# Fitting a nanobody to a GNAT family acetyltransferase

This site on a GNAT family acetyltransferase from Lactobacillales poses two chemical problems side by side. A helical surface offers nonpolar side chains that a binder must fit around, while the neighboring strand edge offers backbone hydrogen bonds amid charged residues. None of the nanobodies here was made or assayed, so structures and outcomes alike are computed.

Target: MEIMNLAVAKKFRGQKLAQKMIAEALNWSKQVGFRRVEIGTGSTGVAQLYLYQKCGFRMTHIEQDFFVRHYEEAIIENGLVLKDMVRLAQDLV

Starting nanobody: QVQLQESGGGSVQAGGSLRLSCVASGSTSNLYSMDWYRQAPGKQRELVAGIFGGILRGYGDFVKGRFTISRDNAKNTVYLQMDSLKPEDTAVYYCAAEERLSPSRTVTYWGHGTQVTVSS

Predicted starting complex, target first:
């Protein structure tokens, strides 16, 4: 379910490219009528956490053990075992 | 071409829950979004929720945390978990998908819809 978010973050590691893609997606979402947008990333994804906050997202809650429950093998990110999903959101005007 | 098939609709008492599914098949590699809309008789179709831009989830104004959209990439399936259902949620729920062929060329695909009926 949230595997796509982690895989996309790994695929687009260039911060400037990822920031542009998120900005374009936010513009599209305003045009189609979304009023709230959410994103998730692994708790050990420091670059993604910084990037999403730069894009206007604020942390809302943590799904503990998300990656433990959804993956058979441990995921190592930034030298740490990835366990938790951090959820972020923003309201659109 | 993309085909969308909804399932999971039905009748439920107010306060209940339903989980809708939408399976995408065909040439799905260029899909930018998969979204849920609903339409009640005599009303305009309105946006419920969507997954888009590879990593984002969005919600319409009336959802207020009651619905959650999710995706299973292995099955090309998007789910809408609907909780705390109200009679006002009674509608035909449609899956829609947007394919982006270029920055200025898009195609929208629609499913046939699934009925959700919430009785008081």
């Amino acid at each position: 379910m949230e595997i796509m978010n982690l895989a996309v973050a790994k695929k687009f590691r260039g911060q400037k490219l990822a920031q542009k893609m998120i900005a374009e997606a936010l513009n599209w979402s305003k045009q189609v009528g979304f009023r709230r947008v959410e994103i998730g990333t692994g708790s050990t994804g420091v670059a993604q956490l910084y990037l999403y906050q730069k894009c206007g997202f604020r942390m809302t809650h943590i799904e503990q053990d998300f990656f433990v429950r959804h993956y058979e093998e441990a995921i190592i990110e930034n030298g740490l075992v990835l366990k938790d999903m951090v959820r972020l959101a923003q309201d659109l005007v | 071409q993309v085909q969308l098939q909804e399932s999971g609709g039905g009748s439920v008492q107010a306060g209940g829950s339903l989980r809708l599914s939408c399976v995408a098949s065909g040439s799905t590699s260029n899909l930018y979004s998969m979204d849920w809309y609903r339409q009640a008789p005599g009303k305009q179709r309105e946006l419920v929720a969507g997954i888009f831009g590879g990593i984002l989830r969005g919600y319409g104004d009336f959802v207020k945390g009651r619905f959650t959209i999710s995706r299973d990439n292995a099955k090309n399936t998007v789910y809408l978990q609907m909780d705390s259902l109200k009679p006002e949620d009674t509608a035909v729920y449609y899956c829609a998908a947007e394919e982006r062929l270029s920055p200025s060329r898009t195609v929208t695909y629609w499913g046939h819809g699934t009925q959700v009926t919430v009785s008081s």

Numbering is sequential along each chain rather than by an antibody scheme. At the start, binder R57 and Y59 in CDR2 paired through their backbones with the target strand running from R35 to E38. Binder Y32, S33, F52 and E98 surrounded target W28, and framework L47 covered target V32, G33 and F34.

Every mutation below is in the nanobody. Each trial was built on and compared with the parent, the best design up to that point.

## Trial 1: F52V/L56I/G58A/S104G

Swapping in F52V/L56I/G58A/S104G gave a stronger predicted binder. In CDR2, the smaller V52 kept target A25, W28 and F34 but gave up S29 and V37. I56 added target A25 to its contact with V37, and the new methyl of A58 rested on target F34. CDR3 position 104 had no lasting contact before or after.

Binder Y32 gained a hydrogen bond to the target A25 backbone and T106 reached target W28, although S33 lost its packing and E98 its hydrogen bond there. Compact nonpolar groups may fit this surface better, but no single mutation can be credited. This variant became the parent.

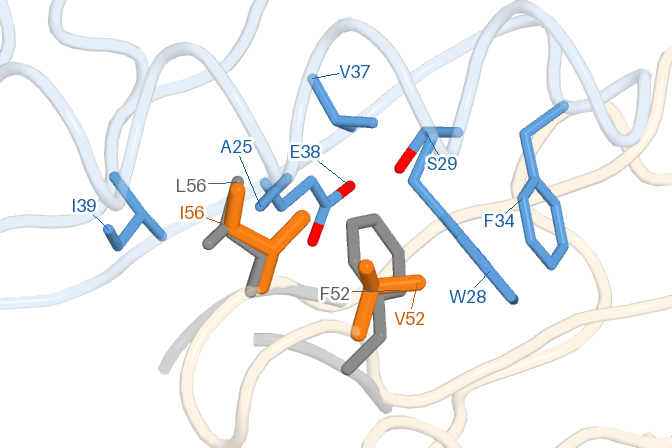
L56I and F52V near target A25, W28, F34 and V37, with old side chains gray, new ones orange and target residues blue. In every panel, a dashed line is a polar contact in that particular model; the description keeps to bonds found in a majority of the models.

## Trial 2: Y59E

The computed result for Y59E was much weaker binding. Binder Y59 had hydrogen-bonded to the backbone of target R35 and R36 while lying against E38, but the variant had no reliable pose. Glutamate probably both removed useful ring packing and repelled target E38.

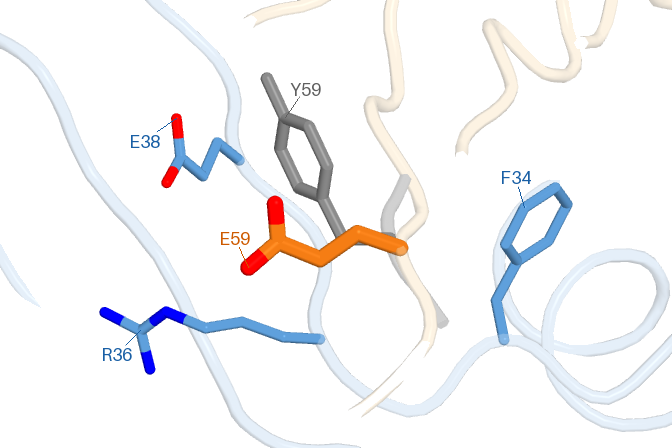
Y59E overlaid on the parent's pose, near target F34, R36 and E38.

## Trial 3: S33D

The predicted affinity of S33D was lower than the parent's. Both side chains at this CDR1 position only grazed target W28, and binder I56 lost target A25. Placing a carboxylate beside a largely nonpolar surface may have cost hydration without supplying a partner.

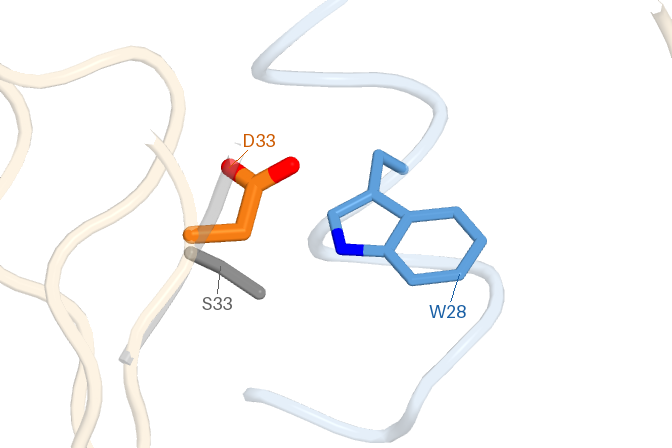
S33D beside target W28.

## Trial 4: I56L/R57Q/A58P/E98V

The I56L/R57Q/A58P/E98V variant was expected to bind far less tightly than the parent. No dependable pose emerged to replace the old contacts with target A25, V37, E38, F34 and W28. A proline between the strand-pairing residues could distort the binder's backbone, though it was never tried alone.

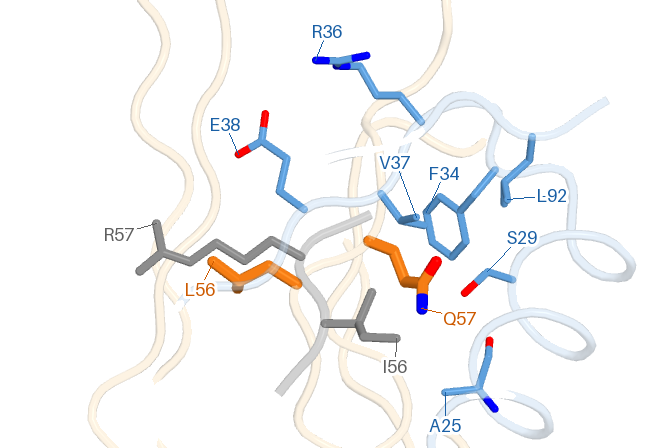
I56L and R57Q superimposed on the parent's pose, near target A25, V37 and E38.

## Trial 5: Y32I/V52I/Y59R/T106M

With Y32I/V52I/Y59R/T106M, the nanobody became a much weaker predicted binder and could not be placed with confidence. The mutations removed the hydroxyl of binder Y32, altered several neighbors of target W28 and replaced the ring lying on target E38. Their effects cannot be separated.

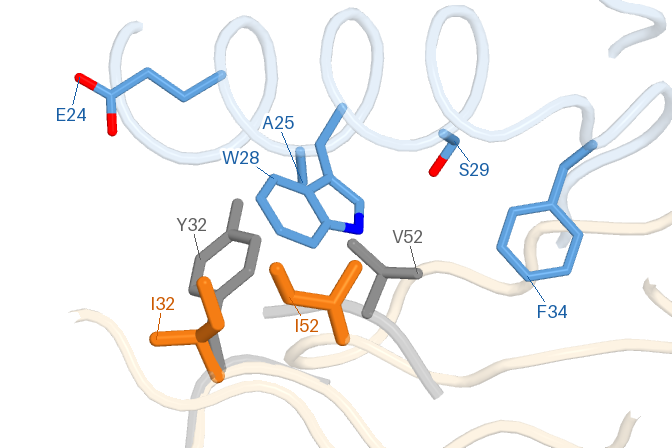
V52I and Y32I laid onto the parent's pose, near target A25, W28 and F34.

## Trial 6: R57G/A58G/E98T/G104S

Computed binding for R57G/A58G/E98T/G104S was essentially unaltered, so the parent stayed. Binder G57 preserved the backbone hydrogen bond to target E38 while removing a positive charge near target R87. G58 only brushed target F34, T98 still met target W28, and S104 made no lasting contact. Binder I56 traded target A25 for I22, which I55 lost. The arginine side chain appeared dispensable, although gains and losses may have cancelled.

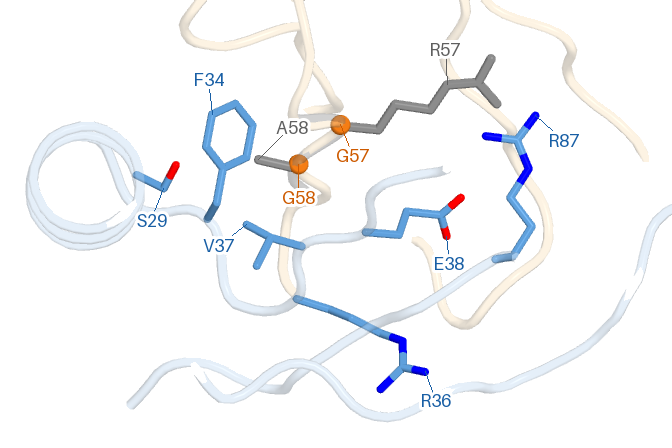
R57G and A58G near target F34, E38 and R87.

## Trial 7: R57P

Modelled affinity for R57P was far below the parent's. Binder P57 retained a backbone hydrogen bond to target E38 and packed against it, but I55 lost target I22 and I39. Since glycine had been accommodated here, proline's rigid ring and missing amide hydrogen seem likelier causes than the loss of arginine.

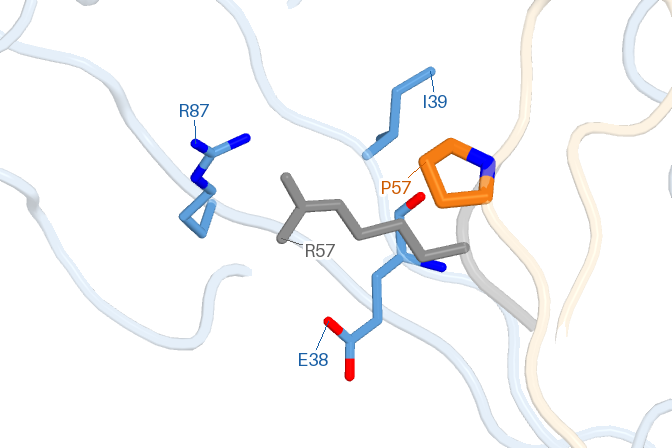
R57P near target E38, I39 and R87.

## Trial 8: Y59D

The Y59D variant was predicted to bind much less tightly, with no trustworthy pose. Like glutamate, aspartate put an acid where a ring had covered target E38. The pairing with target R35 and R36 used backbone atoms, yet it may depend on a suitable side chain for support.

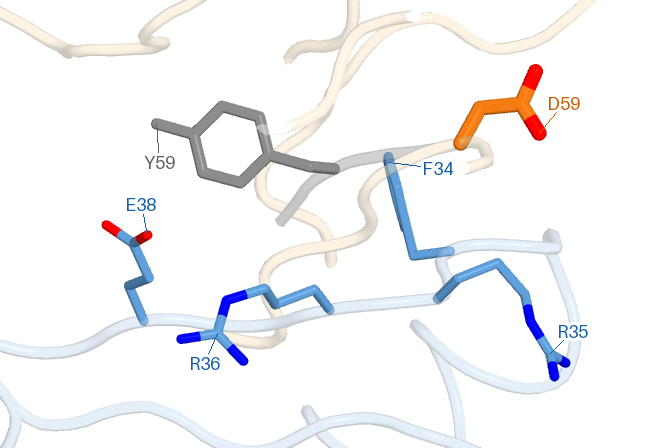
Y59D overlaid on the parent's pose, near target R35, R36 and E38.

## Trial 9: G50V/I55F/I56M/E98L

Introducing G50V/I55F/I56M/E98L left a far weaker predicted binder, and its placement was uncertain. The mutations added bulk at binder G50, beside target F34, and at I55, which had touched target I22 and I39. They also changed the partners of target V37 and W28. Crowding is plausible, but no single cause was isolated.

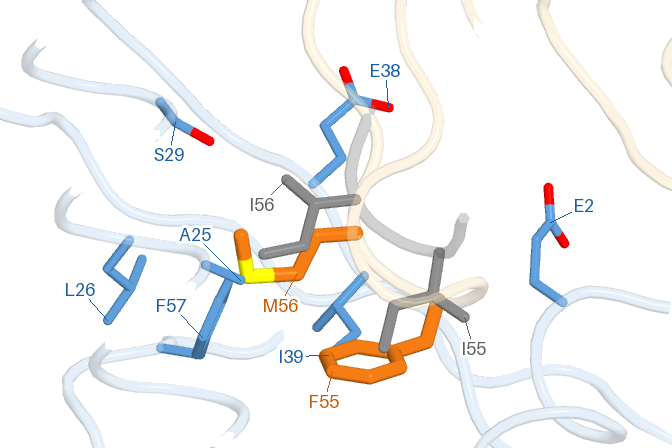
I56M and I55F with target A25, L26, E38 and I39.

## Trial 10: Y32F/G50R/Y59N/R100W

For Y32F/G50R/Y59N/R100W, the calculation gave much weaker binding and no credible pose. Binder F32 lacked the hydroxyl for bonding to target A25, R50 brought a long charged group beside target F34, and N59 lacked the ring. CDR3 residue R100 had only skimmed target E24. Any of these changes could have contributed.

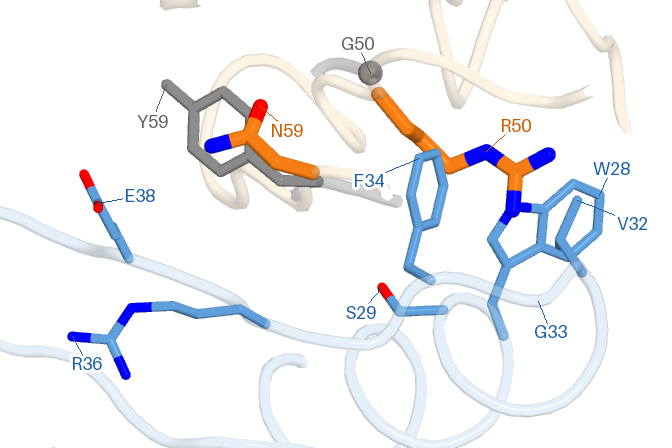
Y59N and G50R superimposed on the parent's pose, near target F34, R36 and E38.

## Trial 11: Y32E/V52N/I55N/I56L

The expected affinity of Y32E/V52N/I55N/I56L was far lower than the parent's, and the pose was unresolved. Charged or polar groups replaced binder side chains that had covered target I22, A25, W28, F34 and I39. They probably suited that greasy surface poorly.

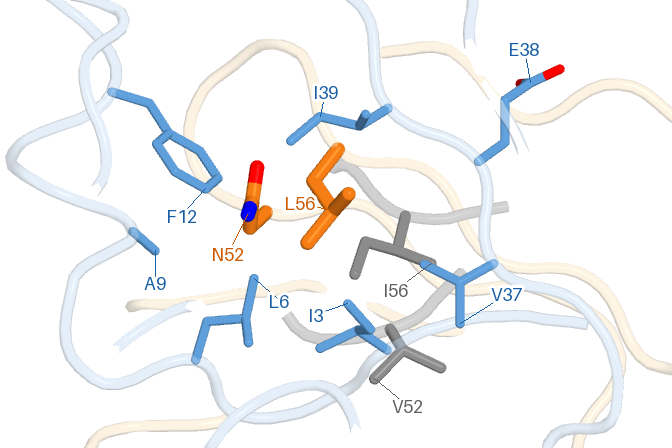
I56L and V52N with target V37, E38 and I39.

## Trial 12: D35Q/I55L/I56L/Y59F

The D35Q/I55L/I56L/Y59F variant was predicted to bind about as well as the parent, which was retained. Binder L56 spread from target A25 and V37 onto L26, I39 and F57, while L55 loosened its hold on target I22 and I39. Binder position 35 remained marginal to target F34. Binder F59 kept both the strand pairing and the packing on target E38, suggesting that the ring matters more than its hydroxyl.

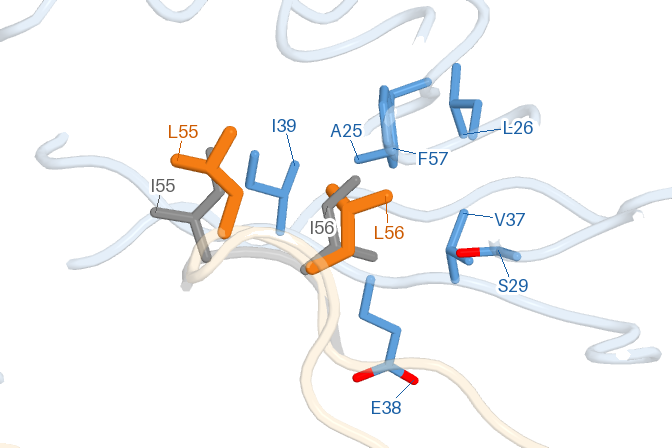
I56L and I55L near target A25, L26, V37 and I39.

## Trial 13: G53L/R57P/A58G/E98I

Swapping in G53L/R57P/A58G/E98I produced a weaker predicted binder. In CDR2, L53 reached target I22 and A25 where glycine had made no lasting contact. P57 kept the bond to target E38, G58 eased off target F34, and I98 stayed on target W28.

Binder Y32 and S33 gained packing, but V52 and I56 lost target A25, and I55 lost target I22. The drop was smaller than with R57P alone, so the other mutations may have partly compensated.

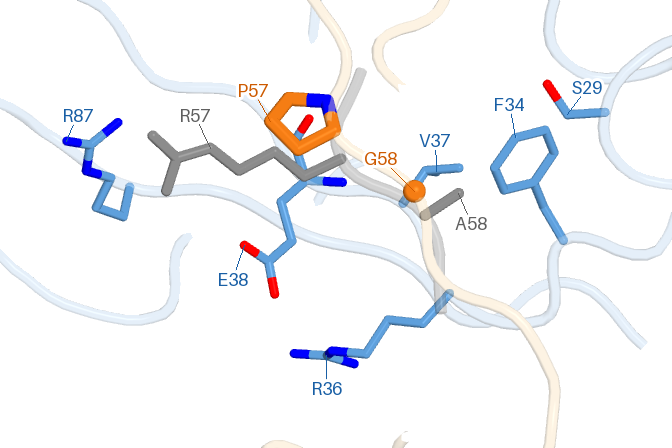
R57P and A58G near target F34, V37 and E38.

## Trial 14: A58L

Computed binding for A58L was weaker. Binder L58 reached beyond target F34 to W28, S29 and V37, and S33 gained target W28. However, binder V52 lost target A25 and F34, and Y32 lost its hydrogen bond. The larger side chain seems to have made its contacts by displacing its neighbors.

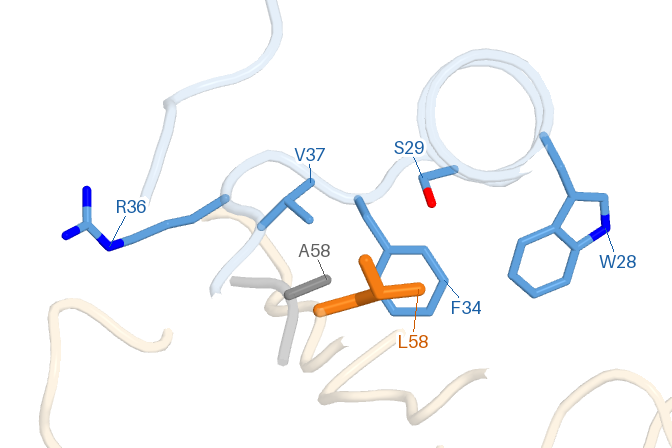
A58L among target W28, S29, F34 and V37.

## Trial 15: G53L

On its own, G53L had a higher predicted affinity than the parent. Binder L53 settled on target A25, which glycine had not engaged, while Y32 gained packing on target A25 and S33 on target W28. Binder V52 lost target A25 and F34, and I55 lost target I22. Leucine probably covered the helix well enough to outweigh those losses. This variant became the parent.

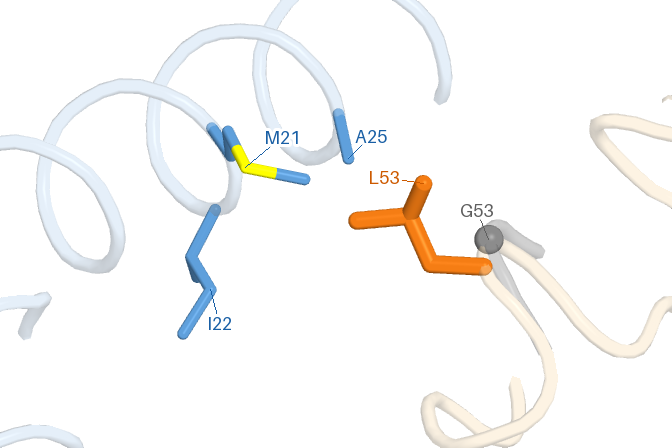
G53L beside target M21, I22 and A25.

## Trial 16: E98Q

The E98Q variant was expected to bind about as tightly as the parent and was not carried forward. Glutamine lay against target W28 just as glutamate had, suggesting that this CDR3 contact did not need a charge.

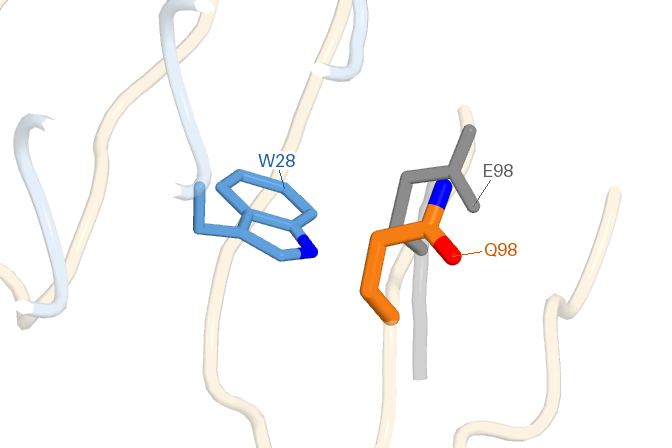
E98Q beside target W28.

## Trial 17: S33I/R57W/A58Q/E98Y

With S33I/R57W/A58Q/E98Y, the nanobody ended up a much weaker predicted binder. Binder I33 added target A25, Q58 hydrogen-bonded to target S29, W57 kept the backbone bond to target E38, and Y98 stayed on target W28. Binder D35 and L53 also gained contacts.

The pose shifted, however. Binder Y32 and V52 left target W28, and Y59 lost its bond to target R35. The combined bulk may have pushed the nanobody out of position.

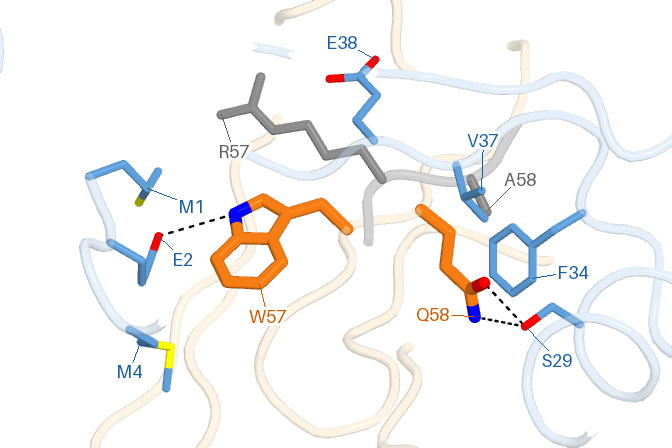
R57W and A58Q near target S29, F34, V37 and E38.

## What this target wants from a binder

The best design came from trial 15 and carried F52V/G53L/L56I/G58A/S104G. It was predicted to bind more tightly than the starting nanobody, with a confidently modelled interface.

Final nanobody: QVQLQESGGGSVQAGGSLRLSCVASGSTSNLYSMDWYRQAPGKQRELVAGIVLGIIRAYGDFVKGRFTISRDNAKNTVYLQMDSLKPEDTAVYYCAAEERLSPGRTVTYWGHGTQVTVSS

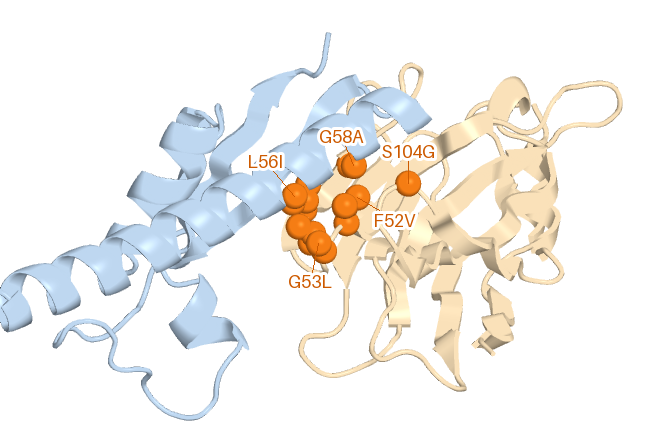
The final complex, with the target pale blue, the binder pale orange and side chains that differ from the start as orange spheres.

The predictions favor a CDR2 that pairs with the target strand through the backbones of binder positions 57 and 59. Position 59 appears to need an aromatic ring over target E38, while position 57 can be as small as glycine, at least in combination.

Around that pairing, they favor fitted nonpolar packing: binder V52 on target W28, L53 on target A25, I55 on target I39, I56 on target V37, and a small residue at 58 beside target F34. Binder Y32, S33 and E98 complete the cover of target W28, with no apparent need for charge at 98, and framework L47 shields target V32 through F34.

They disfavor acids at binder position 59, aspartate at 33, proline at 57 and leucine at 58. Added bulk looks most promising where it reaches the helix and leaves the strand pairing intact.